# Side-chain changes at a minibinder–dockerin interface

The surface covered by the binder was largely helical, with exposed leucine, valine and tyrosine side chains set among serines and threonines. It belonged to a dockerin type I domain-containing protein from *Ruminococcus flavefaciens*, and the binder was a 78-residue, three-helix miniprotein.

Target sequence: PINYTNYYYERTHEFLERQKIDNTLKKYITGENALGDVDNSGAVNAIDASLVLDYYSRASTGQSESFDDAQKKAADADKNGSINAVDASLILSYYVYTSTANGTVEPFETFINS

Starting binder: MSEEVRREYESLSKMIIETIMAGFEIDFLRANGNIKEAKRLAINLLKRMLEKSIRFSRAVGDPEEIIRKLRKLKRRKF

Co-folded model of the target and the binder:
């Protein structure tokens, strides 16, 4: 392996795979979803952003919706106690970042504080 | 529900479906090494979702702080 671009790409993949394992173990051990991992798939991705938008739009218009406590905590990406479009946008922004990064990937919590 | 809110809710609902579908395509492109195209689609998806989210957020009367944060995210460069 002598291609530095491939080296950084492989490091990003290794980090993301480790994050999936860590998130899965956390859910198994504690019953909590990792921040942003609303469907507990082990990844923070476009589906999670869509779930948060769906919840927010239904709640905002008086329609029925249901997240359990773990989903609500995971959906509150900026940890301000309100689940809204900012949270969905942060999740999707992170997905864009991780999907297109060529190097080391920051954790989601670090990303949202930058 | 006002007619404006109904229109923006329906528009956002369609965007939610588009986001799911685009996510599958982006994941597929990335898995097949098409990183440049995956990036183009992901950035375009994010900007479109933010546009619809800003419109919906205004229609339902969200605080201006939320709208400002959404606009800041829309200007973010990747």
């Amino acid at each position: 392996p002598i291609n530095y671009t491939n080296y950084y790409y492989e490091r990003t993949h290794e980090f993301l795979e480790r994050q999936k394992i860590d998130n899965t173990l956390k859910k198994y051990i504690t019953g909590e979803n990792a921040l942003g991992d609303v469907d507990n798939s082990g990844a923070v991705n476009a589906i999670d952003a869509s779930l948060v938008l769906d919840y927010y739009s239904r709640a905002s218009t008086g329609q029925s919706e249901s997240f359990d406590d773990a989903q609500k905590k995971a959906a509150d990406a900026d940890k301000n106690g309100s689940i809204n479009a900012v949270d969905a946008s942060l999740i999707l922004s992170y997905y864009v970042y991780t999907s297109t990064a060529n190097g080391t990937v920051e954790p989601f919590e670090t990303f949202i504080n930058s | 529900m006002s007619e404006e809110v109904r229109r923006e809710y329906e528009s956002l609902s369609k965007m939610i479906i588009e986001t799911i579908m685009a996510g599958f395509e982006i994941d597929f492109l990335r898995a097949n090494g098409n990183i440049k195209e995956a990036k183009r689609l992901a950035i375009n998806l994010l900007k479109r979702m933010l546009e619809k989210s800003i419109r919906f957020s205004r229609a339902v009367g969200d605080p201006e702080e939320i709208i400002r944060k959404l606009r800041k995210l829309k200007r973010r460069k990747f």

All structures and binding effects were computed, and none was tested experimentally. Each step altered the best binder so far, called the parent, and its substitutions were carried forward only if predicted binding improved.

## The helical faces around target Leu53 and Tyr95

The first step changed methionine 1 to arginine and isoleucine 26 to valine. The original residues touched target Thr61 and Tyr95, respectively. Carrying both substitutions, the binder was predicted to bind less well than the parent. Val26 still met Tyr95, but Arg1 found no stable partner. Either change may have cost some nonpolar contact.

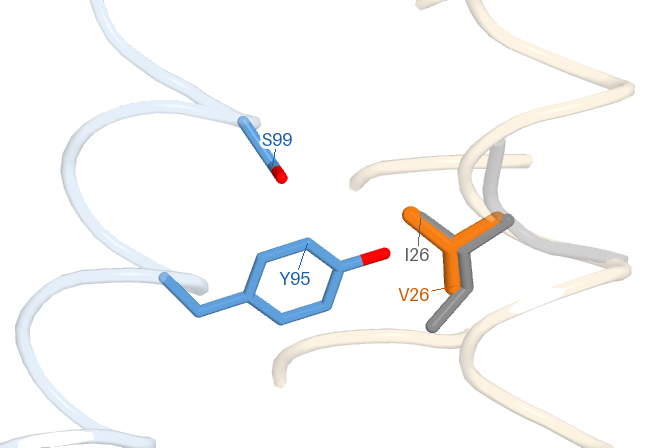
Isoleucine 26 to valine near target Tyr95 and Ser99, with the old binder overlaid on the new pose, the old side chain gray, the new one orange and target residues blue. In every panel, a dashed line is a polar contact in that particular model; the text counts only contacts that most of the models share.

Leucine 12 to valine was combined with leucine 46 to phenylalanine. Binder Leu12 rested on target Leu53, and Leu46 on target Leu92, Ser93 and Val96. Against the parent, predicted binding was far weaker. The variant could not be placed reliably, so a gap at position 12 and crowding at position 46 remained only possibilities.

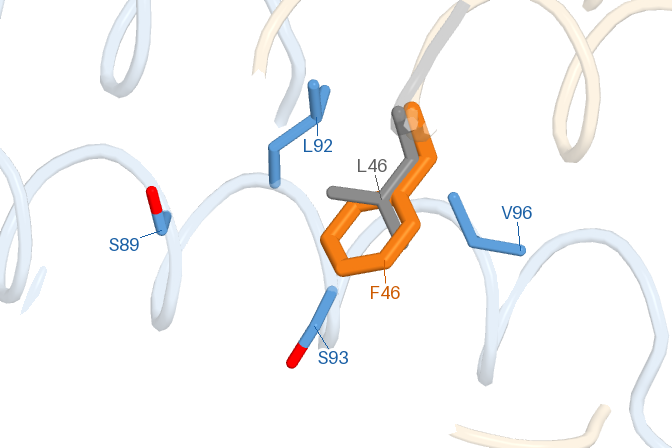
Leucine 46 to phenylalanine, with target Ser89, Leu92, Ser93 and Val96.

Arginine 30 to histidine accompanied leucine 70 to alanine. Arg30 hydrogen-bonded to the backbone of target Ser99, while Leu70 lay against target Ala85 and Val86. If the binder took on this pair, its engagement was expected to be impaired. His30 kept the hydrogen bond and added target Tyr9, but Ala70 only grazed the surface, and binder Ile66 lost target Val86. Thinner hydrophobic packing along the third helix was a plausible cause.

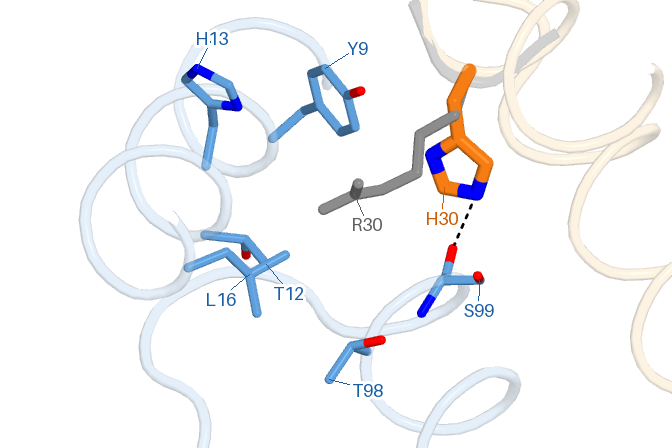
Arginine 30 to histidine, with target residues including Tyr9, Thr98 and Ser99.

Aspartate 27 to alanine replaced a side chain that hydrogen-bonded to target Tyr95. Modelled binding under this substitution was impaired. Ala27 scarcely reached the tyrosine, suggesting that the polar contact had been useful.

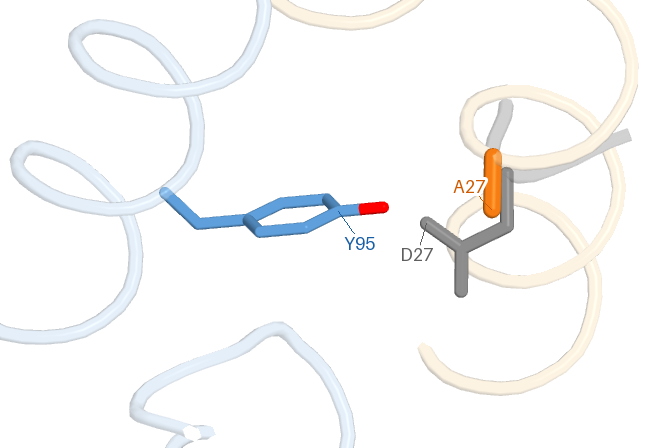
Aspartate 27 to alanine, beside target Tyr95.

## The surroundings of target Tyr56, Tyr95 and Tyr97

The next step joined arginine 30 to serine with phenylalanine 56 to glutamine. Arg30 bonded to the backbone of target Ser99, and Phe56 covered target Tyr56, Ser57, Ser60 and Thr61. Predicted engagement by this variant waned. No dependable arrangement emerged, although serine plausibly lacked arginine's reach and glutamine the ring's broad nonpolar face.

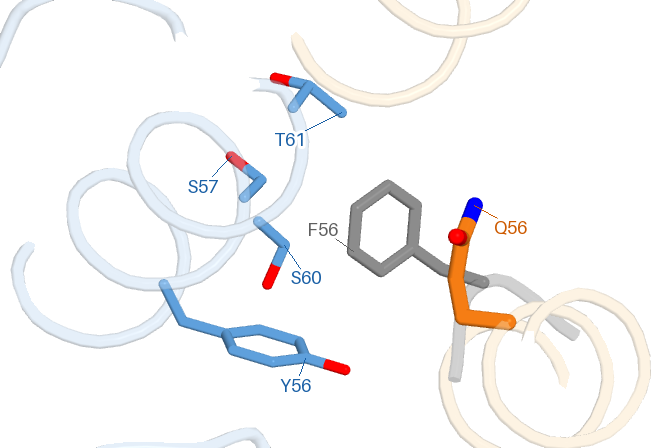
Phenylalanine 56 to glutamine, overlaid on the parent's pose, with target Tyr56, Ser57, Ser60 and Thr61.

Aspartate 27 to methionine again replaced a hydrogen-bonding partner of target Tyr95. With this substitution, computed binding went down. The binder's placement was uncertain, but the result agreed with that for alanine: neither a small nor a long nonpolar side chain seemed able to stand in for the carboxylate.

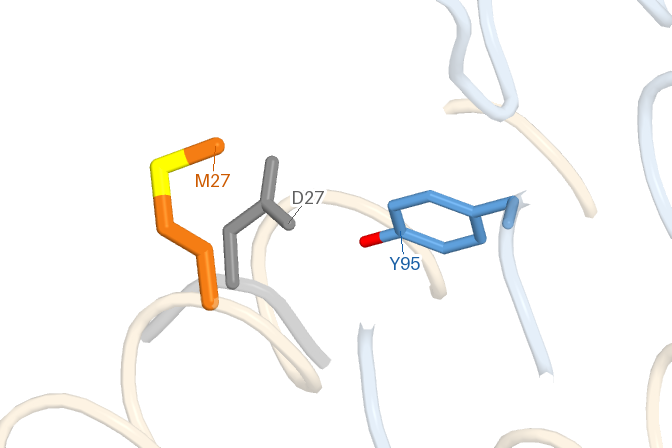
Aspartate 27 to methionine, beside target Tyr95.

Aspartate 62 to tyrosine and phenylalanine 78 to tryptophan both fell in binder loops. Asp62 hydrogen-bonded to target Tyr56, and Phe78 lay over target Ser93, Val96 and Tyr97. Carrying the larger residues, the binder was impaired in predicted binding relative to the parent. The model gave no trustworthy contacts, leaving open whether either site was overfilled.

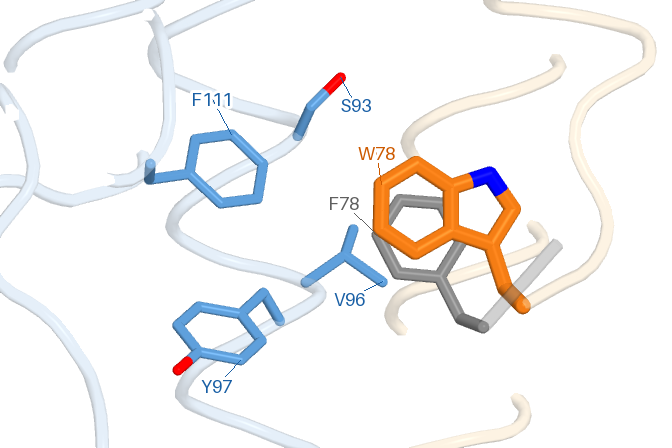
Phenylalanine 78 to tryptophan, with target Ser93, Val96, Tyr97 and Phe111.

Phenylalanine 56 to isoleucine, made alone, removed the ring that covered target Tyr56, Ser57, Ser60 and Thr61. Compared with the parent, the variant was predicted to be far weaker. Its position on the target was unresolved. Hydrophobicity alone was apparently insufficient here, and a need for a flat aromatic face would also fit the glutamine variant.

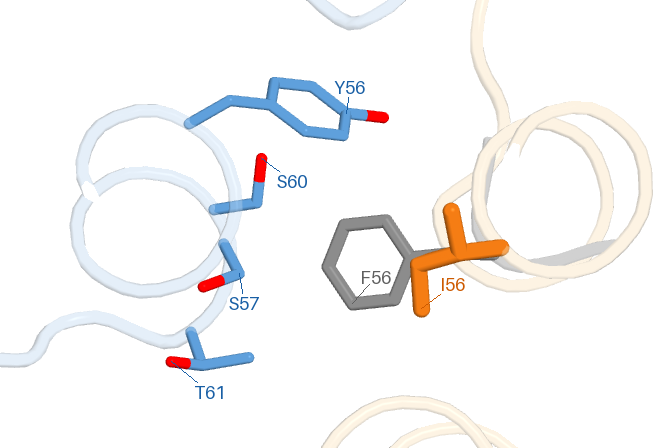
Phenylalanine 56 to isoleucine, with target Tyr56, Ser57, Ser60 and Thr61.

## The patches around target Ser50, Val86 and Val96

Isoleucine 16 to serine was paired with lysine 69 to arginine. Ile16 touched target Ser50, Leu53 and Asp54, with a backbone hydrogen bond to Ser50, and Lys69 leaned on target Val86. If the binder adopted both, its engagement was expected to be enhanced, and this variant became the parent. Ser16 kept the backbone bond and the Leu53 contact, while Arg69 retained Val86 and formed a salt bridge with target Asp78. The longer reach of arginine offered a likely explanation, though this step did not separate the two substitutions.

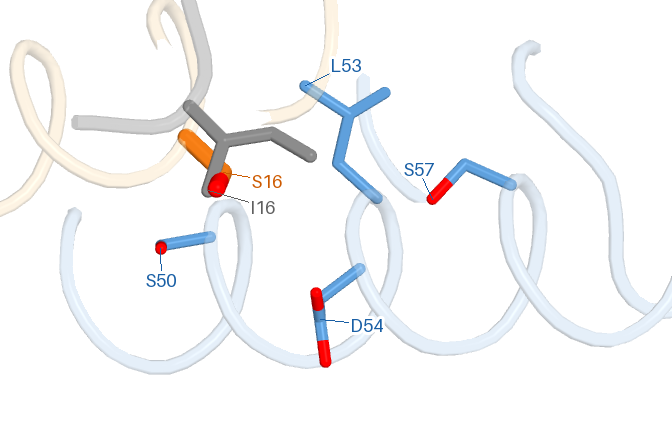
Isoleucine 16 to serine, with target Ser50, Leu53, Asp54 and Ser57.

Lysine 39 to leucine came with arginine 69 to methionine. Lys39 touched target Thr100, and Arg69 engaged target Asp78 and Val86. Predicted binding under these substitutions was severely impaired. No reliable complex was obtained. Methionine could not form the salt bridge, which may explain the decline, but Leu39 might also have contributed.

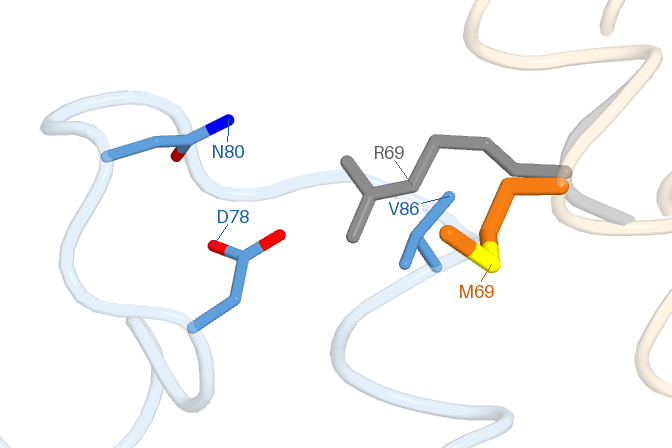
Arginine 69 to methionine, with target Asp78, Asn80 and Val86.

Glycine 23 to methionine and alanine 42 to phenylalanine enlarged two small residues. Gly23 made a backbone hydrogen bond to target Tyr95, and Ala42 sat against target Val96. Modelled engagement waned sharply. The binding geometry was uncertain, but a ring may not have fitted where a methyl group already met the target. The effect of Met23 could not be separated.

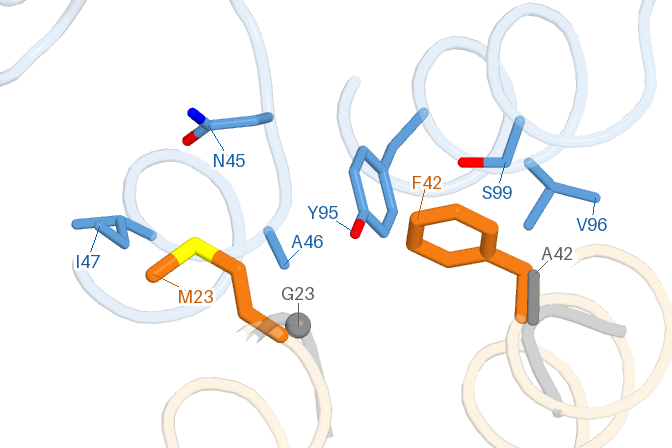
Glycine 23 to methionine and alanine 42 to phenylalanine, overlaid on the parent's pose, with target Asn45, Ala46, Ile47, Tyr95, Val96 and Ser99.

Serine 16 to histidine was tried with aspartate 27 to valine. Ser16 met target Ser50 and Leu53, while Asp27 bonded to target Tyr95. For this pair, predicted binding went down steeply. The new contacts could not be established. Valine, like the earlier replacements for Asp27, lacked the carboxylate, and histidine may have added a poor fit near target Ser50.

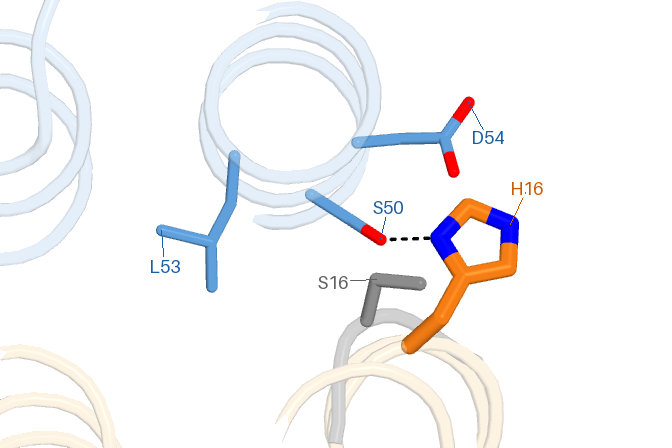
Serine 16 to histidine, with target Ser50, Leu53 and Asp54.

## The interface margins and the central hydrophobic patch

Glycine 23 to lysine was combined with valine 60 to isoleucine. Gly23 offered only its backbone bond to target Tyr95, and Val60 lightly brushed target Tyr56, Ser60 and Thr61. Carrying both, the binder improved in predicted binding and became the parent. Lys23 kept the backbone bond and lay along target Asn45, Ala46, Ile47 and Tyr95. Ile60 settled against target Tyr56, which also gained a hydrogen bond from binder Ser57. Together, these additions presumably outweighed contacts lost by binder Leu12, Ser16 and Ile66.

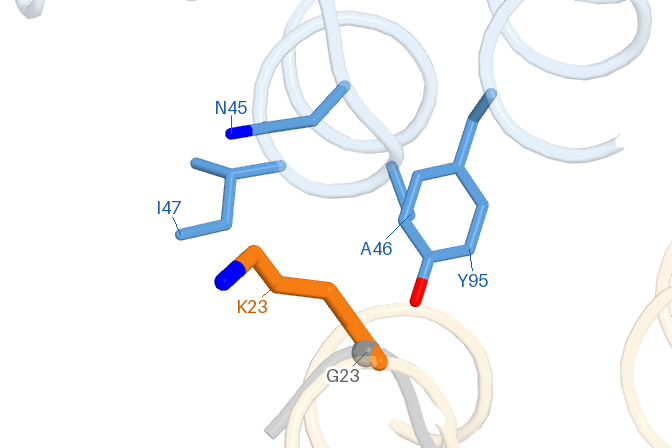
Glycine 23 to lysine, with target Asn45, Ala46, Ile47 and Tyr95.

Arginine 69 to histidine altered only the residue that engaged target Asp78 and Val86. Set against the parent, modelled binding was far weaker. His69 still touched Val86, but the salt bridge disappeared, as did the bond from binder Ser57 to target Tyr56. Histidine, shorter and mostly uncharged, probably lacked the means to pair with Asp78.

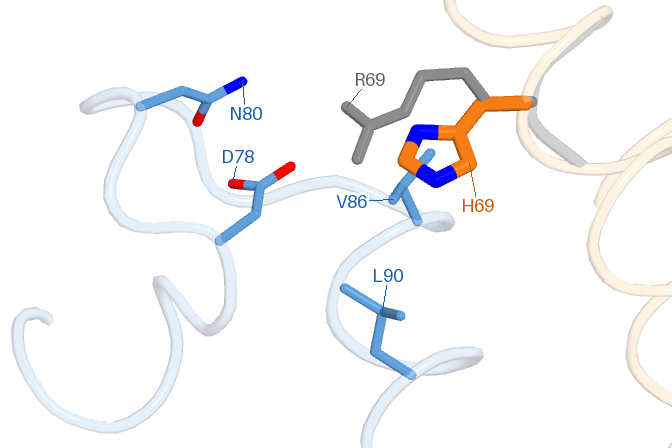
Arginine 69 to histidine, with target Asp78, Asn80, Val86 and Leu90.

Lysine 23 to arginine exchanged the side chain lying along target Asn45, Ala46, Ile47 and Tyr95. If the binder took on this substitution, its engagement was expected to be greatly impaired. Arg23 lost Asn45 but kept the other contacts and the backbone bond. So small a difference did not readily explain the large decline, although positive charge alone seemed insufficient.

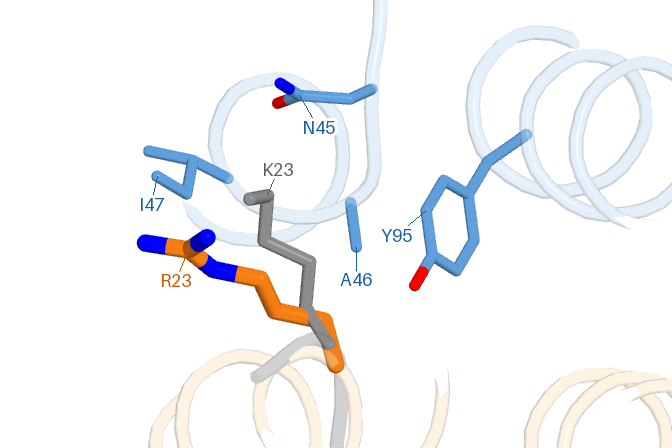
Lysine 23 to arginine, with target Asn45, Ala46, Ile47 and Tyr95.

Methionine 49 to phenylalanine replaced a residue touching target Leu53 and Leu92. Predicted binding under this substitution was improved, and it was retained. Phe49 kept both leucines and also reached target Ala49, Ala88 and Ser89, while binder Met15 came against target Leu53. The rigid ring probably filled the space beside the target's small alanines more completely.

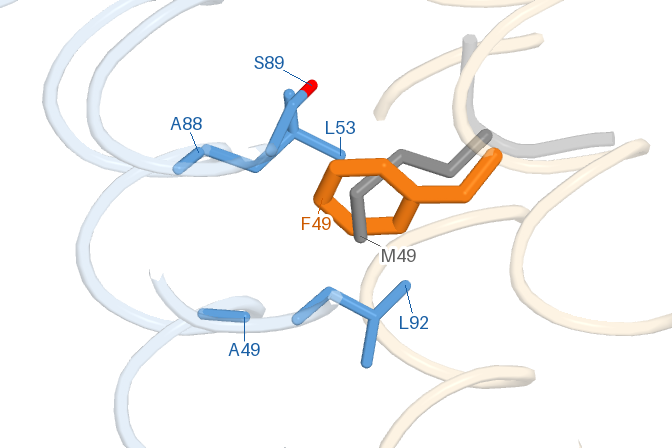
Methionine 49 to phenylalanine, with target Ala49, Leu53, Ala88, Ser89 and Leu92.

## The interface as a whole

The best design carried Ser16, Lys23, Phe49, Ile60 and Arg69, and was predicted to bind far better than the starting binder.

Final binder: MSEEVRREYESLSKMSIETIMAKFEIDFLRANGNIKEAKRLAINLLKRFLEKSIRFSRAIGDPEEIIRRLRKLKRRKF

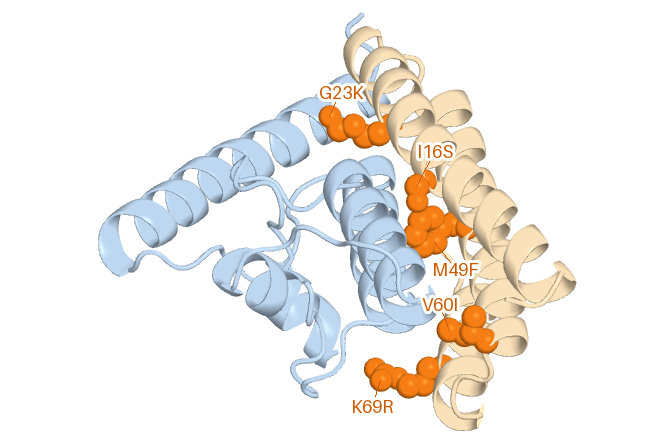
The final complex, with the target pale blue, the binder pale orange and side chains that differ from the start as orange spheres.

The predictions favored a hydrophobic center, with binder Phe49 spanning target Leu53 and Leu92, and an aromatic ring at binder position 56 beside target Tyr56. Around these, they favored specific polar partners on the binder: Asp27 for target Tyr95 and Arg69 for target Asp78. Lysine was preferred at position 23, while Ser16 and Ile60 were supported only as members of pairs. Paired steps also suggested, less firmly, keeping a small residue at binder position 42 and leucines at 12, 46 and 70. The substitutions to avoid, by these predictions, were nonpolar residues at 27, loss of the ring at 56, loss of the long cationic side chain at 69, and arginine in place of lysine at 23.